Client: The target is a four-helix bundle copper-binding protein from Chlamydiia, and the binder is a nanobody.
Target sequence: MHQMMECMSICAACAKKCMDEGQKKTAALCAECADVCALAIKSASCQSEFQHQIMDLCAQVCQRCADECSKMQADHCKECAEACRRCAESCSTTHSMS
Starting nanobody sequence: EVQLLESGGGLVQAGDSLRLSCAASGRTDSILAIGWFRQAPGKEREFVAAITWRGGNTYYADSVKGRFTISRDNAKNTVYLQMNSLKPEDTAIYYCAAITLARRRKIPEPDNYDYWGQGTQVTVSS

The two are predicted to dock like this:
Amino acid sequence: MHQMMECMSICAACAKKCMDEGQKKTAALCAECADVCALAIKSASCQSEFQHQIMDLCAQVCQRCADECSKMQADHCKECAEACRRCAESCSTTHSMS
Amino acid sequence: EVQLLESGGGLVQAGDSLRLSCAASGRTDSILAIGWFRQAPGKEREFVAAITWRGGNTYYADSVKGRFTISRDNAKNTVYLQMNSLKPEDTAIYYCAAITLARRRKIPEPDNYDYWGQGTQVTVSS
């Protein structure tokens, strides 16, 4: 939960900054990542029957966002990449040992 | 792509300790978790322990809980397996492996690990 909230906020800010700098593809990906994180937070909070599928998507989108932001030199992109990797890890690794 | 290199294996007596290392290189930013697996002659590969790369959450097989400790040094991109109170039953080739693909994953399932080291032999004599 905490990683998803952090990722949502950082990606939204990064999307705005990327748009202001003319980095349209990166901005769109960061904005989409923020939207998916928001959905994942809401789905978990209301115990949606789809929350696990949404978290699976969130992990994948966050990893994709982190991969693209890692290619950028701007500090906000580096911060976004780090937050997205923390979020992808959190959404991906389940405590499903019996 | 990630490369993993195990070290620290060897021949020891029952009751001894060993520390295994798993050094990661390449795209280590893509790592989500590191796991240790082992395979004894004539047996299937079995889960030993795992640690999440950033969060540091640890997972242990029941057979090693209380005796083995997994830890990480992210400054060195290295994961350690401290093996205490070793038994002859712990004799195996020990492999480290990495999960890098972000999907909901069962930590103990070897099919979820995308990259594997070459293995290091641990032999525990009676």
Where does the nanobody sit, and what holds it there?

Consultant: Residues are numbered straight along each chain, not by an antibody scheme. When we speak of binding here, we mean what a computation predicts; the structures are computed too, and nothing is measured. The modelled site is a helical surface running from the target's H52, D56, Q60 and Q63, past R85 and E89, to S92 and M97. In CDR1, the binder's D29 pairs with the target's R85, R27 pairs with D67, and L32 lies against E89. In CDR2, R54 forms a salt bridge with E89. In CDR3, A102 rests on A59 and Q63, while R103 and R104 reach Q60, H52 and D56.

Client: Take this starting nanobody as the parent. The first design has three substitutions: L32K in CDR1, Y59Q in CDR2 and P108A in CDR3. What happens?

Consultant: It is predicted to bind much worse, so the parent stays. In the parent, L32 touches the target's E89, P108 touches M97, and Y59 has no steady contact. With all three changed, the model finds no placement it can trust. Alanine offers M97 less surface than proline, which may contribute, but nothing here separates the three substitutions.

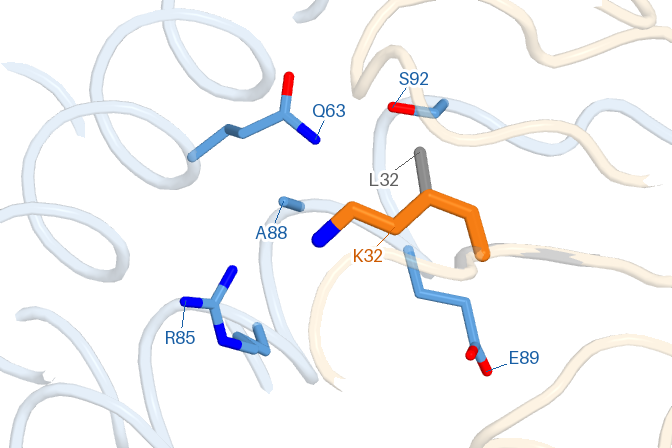
L32K on the binder, laid onto the earlier design's pose, with the old side chain in gray, the new one in orange and the target's Q63, R85, A88, E89 and S92 in blue. Dashes in these pictures mark polar contacts in a single prediction; the text follows the consensus of the predictions, so the two can differ.

Client: R54 in CDR2 sits beside both a positive and a negative target residue. What does R54M do?

Consultant: Much worse predicted binding, and the parent is kept. R54 lies against the target's R85, R86 and E89, with a salt bridge and a backbone hydrogen bond to E89. It also tolerates the like charge of R85. The methionine version has no reliable placement. A likely reason is that methionine, being uncharged, cannot replace the salt bridge.

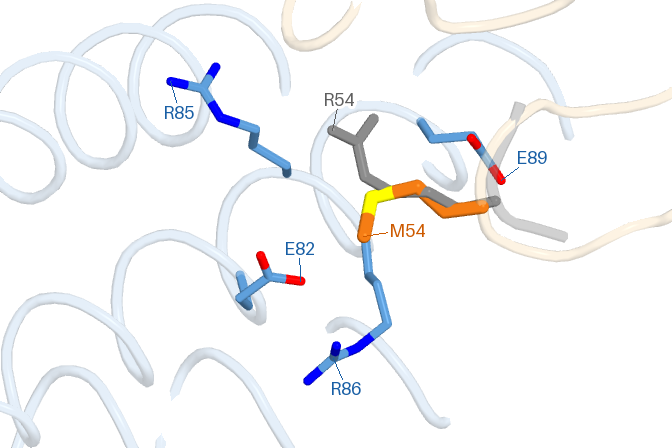
R54M on the binder, with the target's E82, R85, R86 and E89.

Client: Next is A102T, in CDR3, where a very small side chain becomes slightly larger and polar.

Consultant: That design is also predicted to bind much worse, and the parent stands. A102 rests against the target's A59 and Q63, and its backbone hydrogen-bonds to Q63. With threonine, the model no longer settles on a placement. The extra bulk may not fit where alanine does, though without a trusted pose that remains a guess.

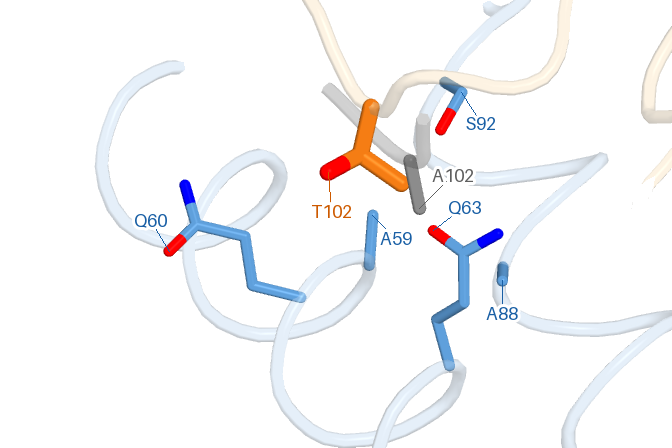
A102T on the binder, with the target's A59, Q60, Q63, A88 and S92.

Client: What about D29S in CDR1, facing the target's R85?

Consultant: The predicted binding gets worse, though not drastically, and the parent remains. D29 both touches R85 and forms a salt bridge with it. S29 keeps the touch but loses the salt bridge. Serine carries no charge, so the lost attraction to R85 is the probable cause.

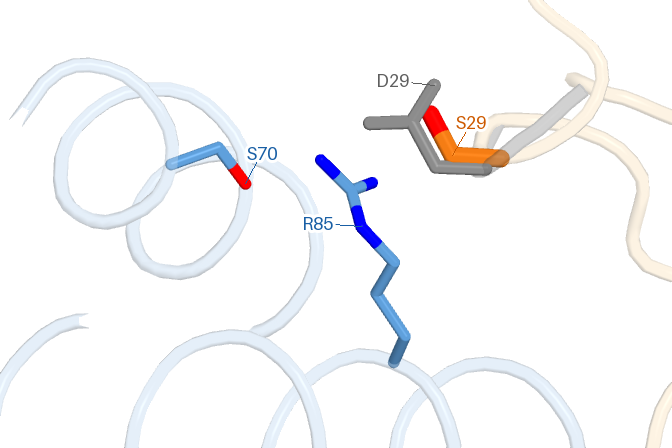
D29S on the binder, with the target's S70 and R85.

Client: R103 lies in the middle of CDR3. How does R103V fare?

Consultant: Much worse, according to the prediction, so it isn't carried forward. The parent's R103 lies along the target's Q60 and makes a backbone hydrogen bond to S92. The valine version gives no dependable pose. Valine is shorter and uncharged, and probably makes a poor stand-in for a long, polar side chain here.

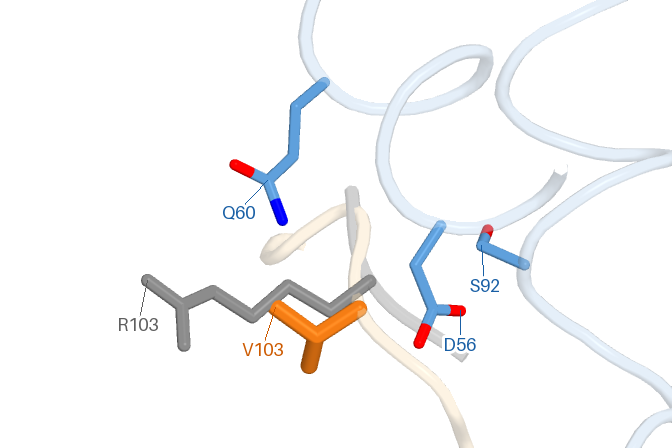
R103V on the binder, with the target's D56, Q60 and S92.

Client: The next design combines G55L and Y59L in CDR2 with I107V in CDR3. Does the parent survive?

Consultant: No. This design is predicted to bind better and becomes the new parent. G55 offers only a backbone hydrogen bond to the target's E89; L55 keeps that bond and adds contact with Q3, R86, E89 and S90. Y59 has no steady contact, whereas L59 reaches M97. V107 keeps I107's touch on T93 and adds S96 and M97, with a backbone hydrogen bond to S96. The added nonpolar contact with M97 is a plausible help, but the three substitutions arrive together and can't be ranked.

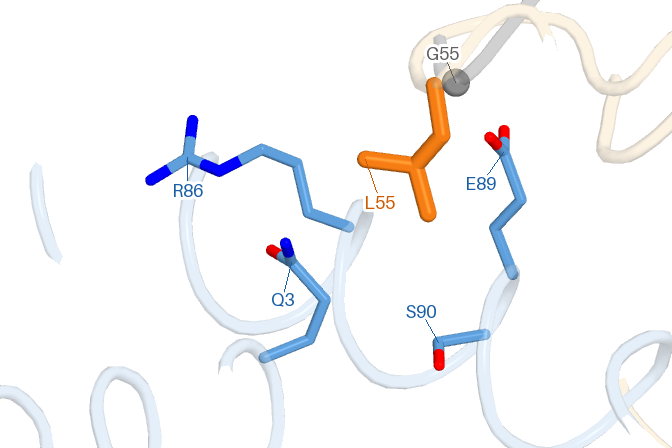
G55L on the binder, with the target's Q3, R86, E89 and S90.

Client: On that new parent, L32T puts a smaller, more polar residue in CDR1. What is the outcome?

Consultant: A much worse predicted binder; the parent holds. T32 still touches the target's E89, as L32 does, so the loss shows up elsewhere. R54 gives up its salt bridge with E89, and R103 loses both Q60 and the backbone bond to S92. N57 picks up contact with H95. Threonine's smaller nonpolar surface may support the interface less well than leucine's.

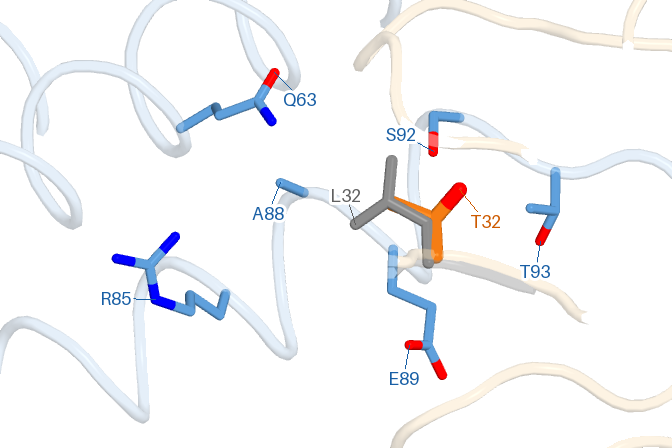
L32T on the binder, with the target's Q63, R85, A88, E89, S92 and T93.

Client: R103E reverses the charge at that CDR3 position. Better or worse?

Consultant: Worse, in the prediction, and the parent is unchanged. E103 still lies against the target's Q60, but the backbone hydrogen bond to S92 is gone. Other contacts go too: T52 with T93, R54's salt bridge with E89, and R104 with M55. A negative side chain near the target's acidic D56 is probably unfavorable.

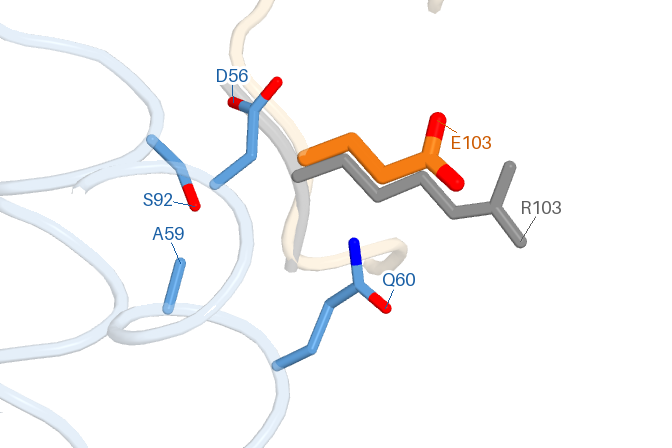
R103E on the binder, with the target's D56, A59, Q60 and S92.

Client: R104K, next door, keeps the positive charge. Is that enough?

Consultant: Apparently not: predicted binding is worse and the parent stays. R104 hydrogen-bonds to the target's H52, touches H52, M55, D56 and H95, and makes a backbone hydrogen bond to D56. K104 only grazes D56 and S92. Arginine's larger, flatter charged group can meet more neighbors than lysine's, which would fit this loss.

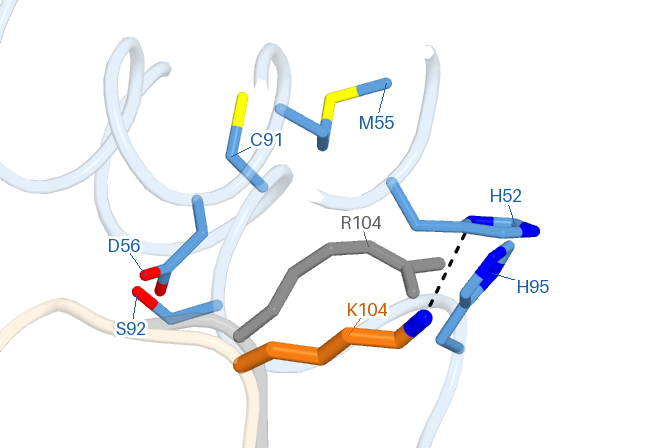
R104K on the binder, with the target's H52, M55, D56, C91, S92 and H95.

Client: A33V is a small enlargement in CDR1. Does it matter?

Consultant: It does. The design is predicted to bind better, and it replaces the parent. Yet position 33 itself explains little, since alanine and valine alike only brush the target's T93. The changes lie in CDR3: R103 gains a salt bridge with D56, and R104's side chain gains a hydrogen bond to the backbone of T94. In exchange, R105 loses a backbone bond with S92 and V107 loses T93. Whether those shifts cause the improvement is unclear.

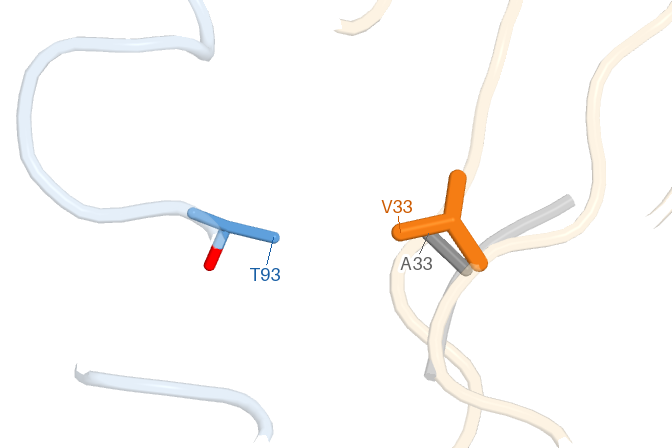
A33V on the binder, with the target's T93.

Client: Now three substitutions on the updated parent: R54Y and L59Y in CDR2, and V107P in CDR3.

Consultant: Predicted binding falls sharply, and the parent is retained. Y54 keeps R54's touch on the target's R85, R86 and E89 and its backbone bond to E89, but not the salt bridge. Y59 actually gains contact with H95 and a side-chain hydrogen bond to T94's backbone, while still touching M97. P107 has no steady contact, where V107 touches M97 and bonds to S96 through its backbone. R103 also loses its salt bridge with D56. Tyrosine's lack of charge could explain part of the loss at 54, but no single substitution can be blamed.

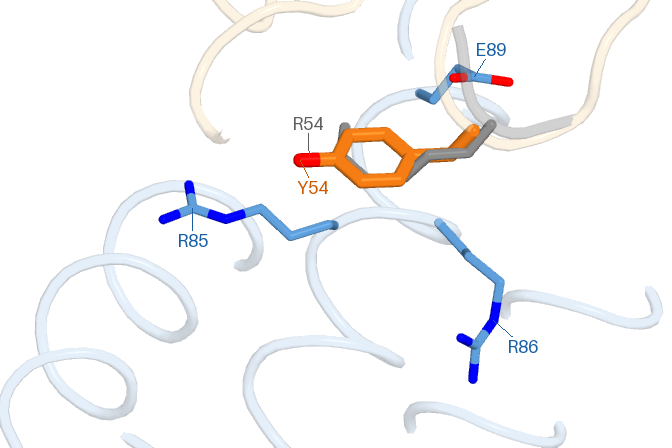
R54Y on the binder, with the target's R85, R86 and E89.

Client: If threonine is tried at 32, so is a larger aromatic: L32F. How does it compare with the parent?

Consultant: Worse predicted binding, despite more contact, so the parent continues. F32 touches the target's Q63 and A88 as well as E89. Meanwhile T52 loses its hydrogen bond to E89, and R104 loses the one to T94's backbone. The bulkier ring may disturb its neighbors more than its own contacts repay.

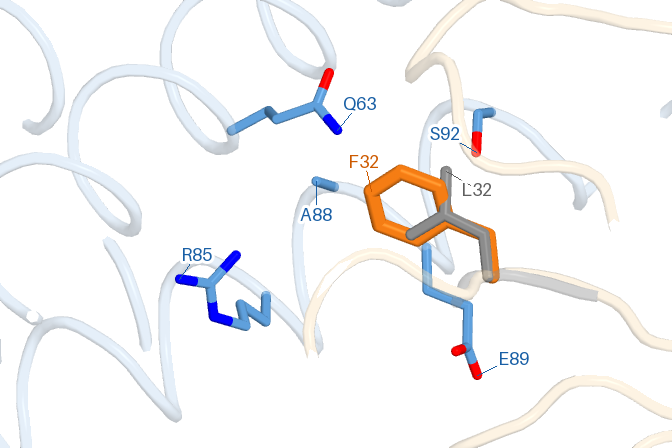
L32F on the binder, with the target's Q63, R85, A88, E89 and S92.

Client: R103 now has a salt bridge with D56. What does R103I do to it?

Consultant: It removes it, and the design is predicted to bind much worse; the parent stays. I103 merely skims the target's Q60 and S92, losing the firm contact with Q60 and the backbone bond to S92. R104 partly compensates with its own salt bridge to D56 and contact with H95, but drops its bond to T94's backbone. Isoleucine has no charge to offer D56, a likely part of the cost.

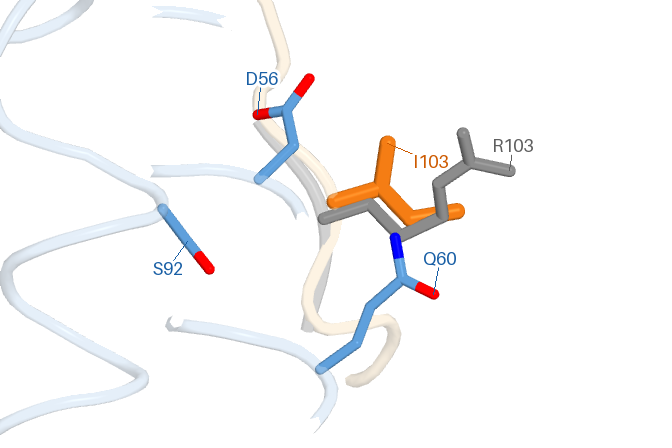
R103I on the binder, with the target's D56, Q60 and S92.

Client: And R103Y, which is large and can still hydrogen-bond?

Consultant: Still worse than the parent in the prediction, though the drop is smaller than with isoleucine. Y103 keeps both the contact with the target's Q60 and the backbone bond to S92. What it lacks is the salt bridge with D56, and R104's bond to T94's backbone disappears as well. The missing positive charge is the simplest explanation. The parent is not replaced.

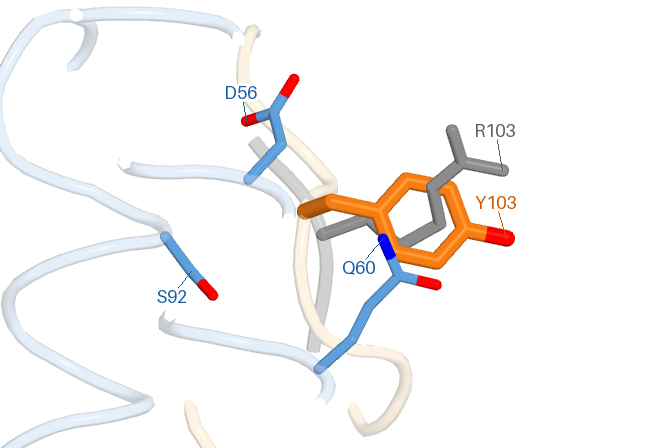
R103Y on the binder, with the target's D56, Q60 and S92.

Client: The next design joins L55I in CDR2 with A102Q and R104I in CDR3. Where does that land?

Consultant: About level with the parent in predicted binding, so the parent is kept, but the binder sits in a different place. I55 now meets the target's A28, L29, E32 and R64, and I104 meets D35, A38 and L39, with a backbone bond to K42. Q102 has no steady contact. The nonpolar I104 suits the nonpolar A38 and L39, but this result says little about what the original site accepts, and the three substitutions cannot be separated.

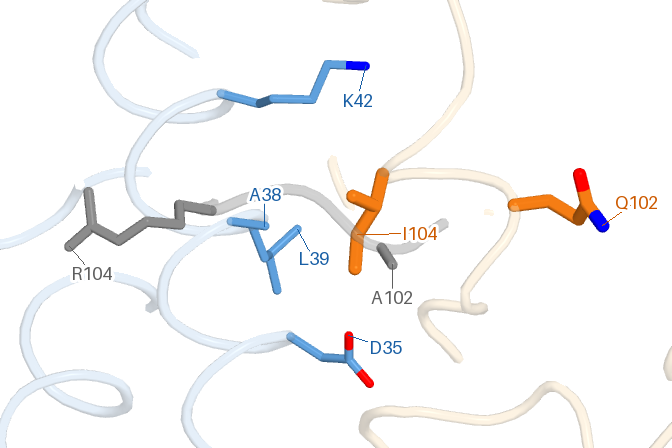
R104I and A102Q, with the old binder laid onto the new pose and the target's D35, A38, L39 and K42.

Client: Another triple: I31Y in CDR1, with L101Q and R103K in CDR3.

Consultant: Much worse by prediction, leaving the parent in place. Positions 31 and 101 look the same before and after, each just grazing the target, at E89 and Q63 respectively. The visible change is at 103: lysine only skims D56, Q60 and S92, without arginine's salt bridge or backbone bond. R104 gains a hydrogen bond to H95 and loses the one to T94's backbone. Lysine's slimmer charged end may hold on less well, but the other two substitutions may matter too.

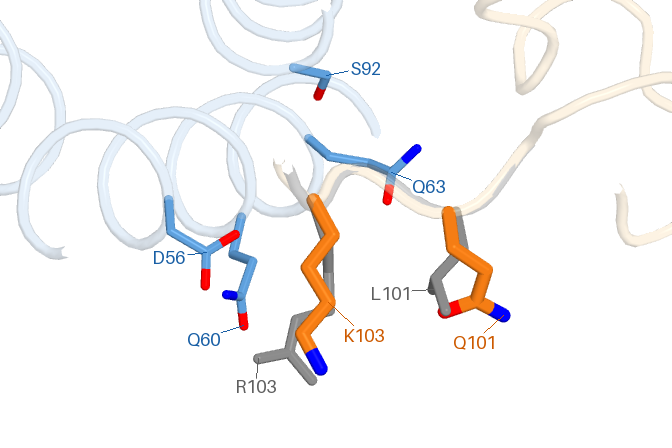
R103K and L101Q on the binder, with the target's D56, Q60, Q63 and S92.

Client: What if T52H and L59R in CDR2 are paired with A102Y in CDR3?

Consultant: The predicted binding is much worse, and the parent carries on. T52 hydrogen-bonds to the target's E89 and touches T93 and M97; L59 touches M97; A102 rests on A59 and Q63. The model can't place the altered binder with confidence, so its new contacts are unknown. Tyrosine is far bulkier than alanine and may not fit at 102, but the blame could be shared.

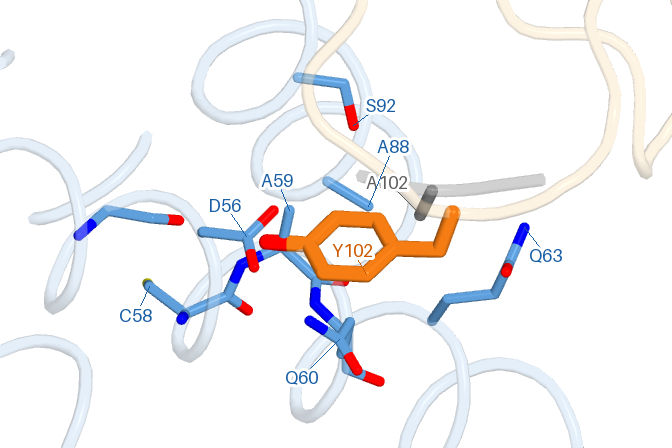
A102Y on the binder, laid onto the earlier design's pose, with the target's M55, D56, C58, A59, Q60, Q63, A88 and S92.

Client: L101R, alone, swaps a nonpolar CDR3 residue for a charged one. Does the parent hold?

Consultant: It gives way: this design is predicted to bind better and is carried forward. As at 33, the residue's own contacts don't say why, because leucine and arginine both just brush the target's Q63. Nearby, R103 now touches D56 as well as pairing with it, R104 touches H95, and R105 makes a backbone bond to H95. R104's bond to T94's backbone is lost. The benefit may come through these neighbors, but that is uncertain.

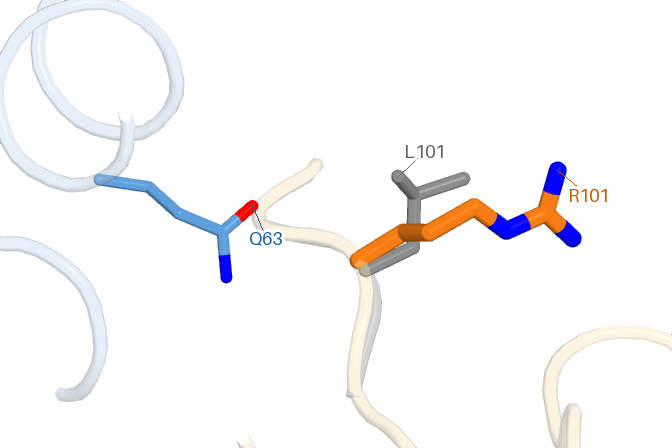
L101R on the binder, with the target's Q63.

Client: Which design is best overall, and how far is it from the start?

Consultant: The L101R design is the best, and its predicted binding is much better than the starting nanobody's. It carries A33V, G55L, Y59L, L101R and I107V.
Final nanobody sequence: EVQLLESGGGLVQAGDSLRLSCAASGRTDSILVIGWFRQAPGKEREFVAAITWRLGNTLYADSVKGRFTISRDNAKNTVYLQMNSLKPEDTAIYYCAAITRARRRKVPEPDNYDYWGQGTQVTVSS

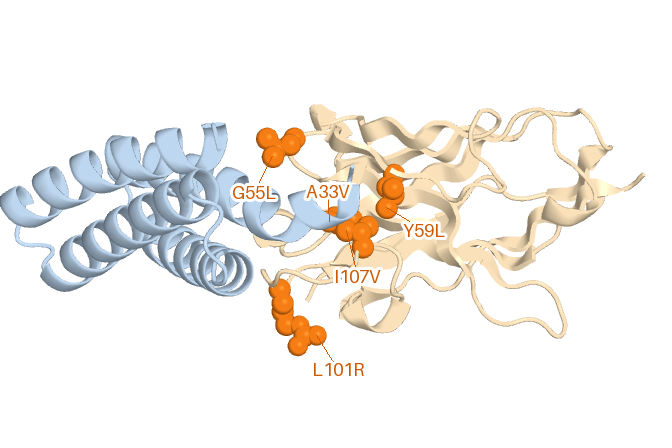
The whole final complex, with the target in pale blue, the binder in pale orange and the side chains that differ from the start as orange spheres.

Client: So what does this target want from a binder?

Consultant: The predictions favor matching its charges first. An acid at 29 suits the target's R85, and losing it costs predicted binding. Arginine at 103 suits D56 and Q60: valine, glutamate, isoleucine and tyrosine all do worse there, and lysine fails in a combined design. Arginine at 104 meets H52, M55, D56 and H95 in ways lysine doesn't. Arginine at 54 is also favored beside E89. Methionine alone is much worse there, although the final model shows contact and a backbone bond to E89 rather than a salt bridge.

Client: And the uncharged positions?

Consultant: Leucine is favored at 32, against E89: threonine and phenylalanine each do worse, so both shrinking and enlarging it look risky. Alanine at 102 suits the close contact with A59 and Q63. Threonine alone is much worse, and tyrosine fails in company. Nonpolar residues at 55, 59 and 107 accompany a predicted gain, with 59 and 107 meeting M97, but their separate shares are unknown. Valine at 33 and arginine at 101 help in the predictions for reasons their own contacts don't reveal.

Client: What should a designer avoid?

Consultant: The predictions argue against removing the charge at 29, 54 or 103, treating lysine as equal to arginine at 104, or adding bulk at 102. They also caution against judging a substitution by its own contacts alone: phenylalanine at 32 gains contacts and is still predicted to bind worse, while valine at 33 gains none and is predicted to bind better.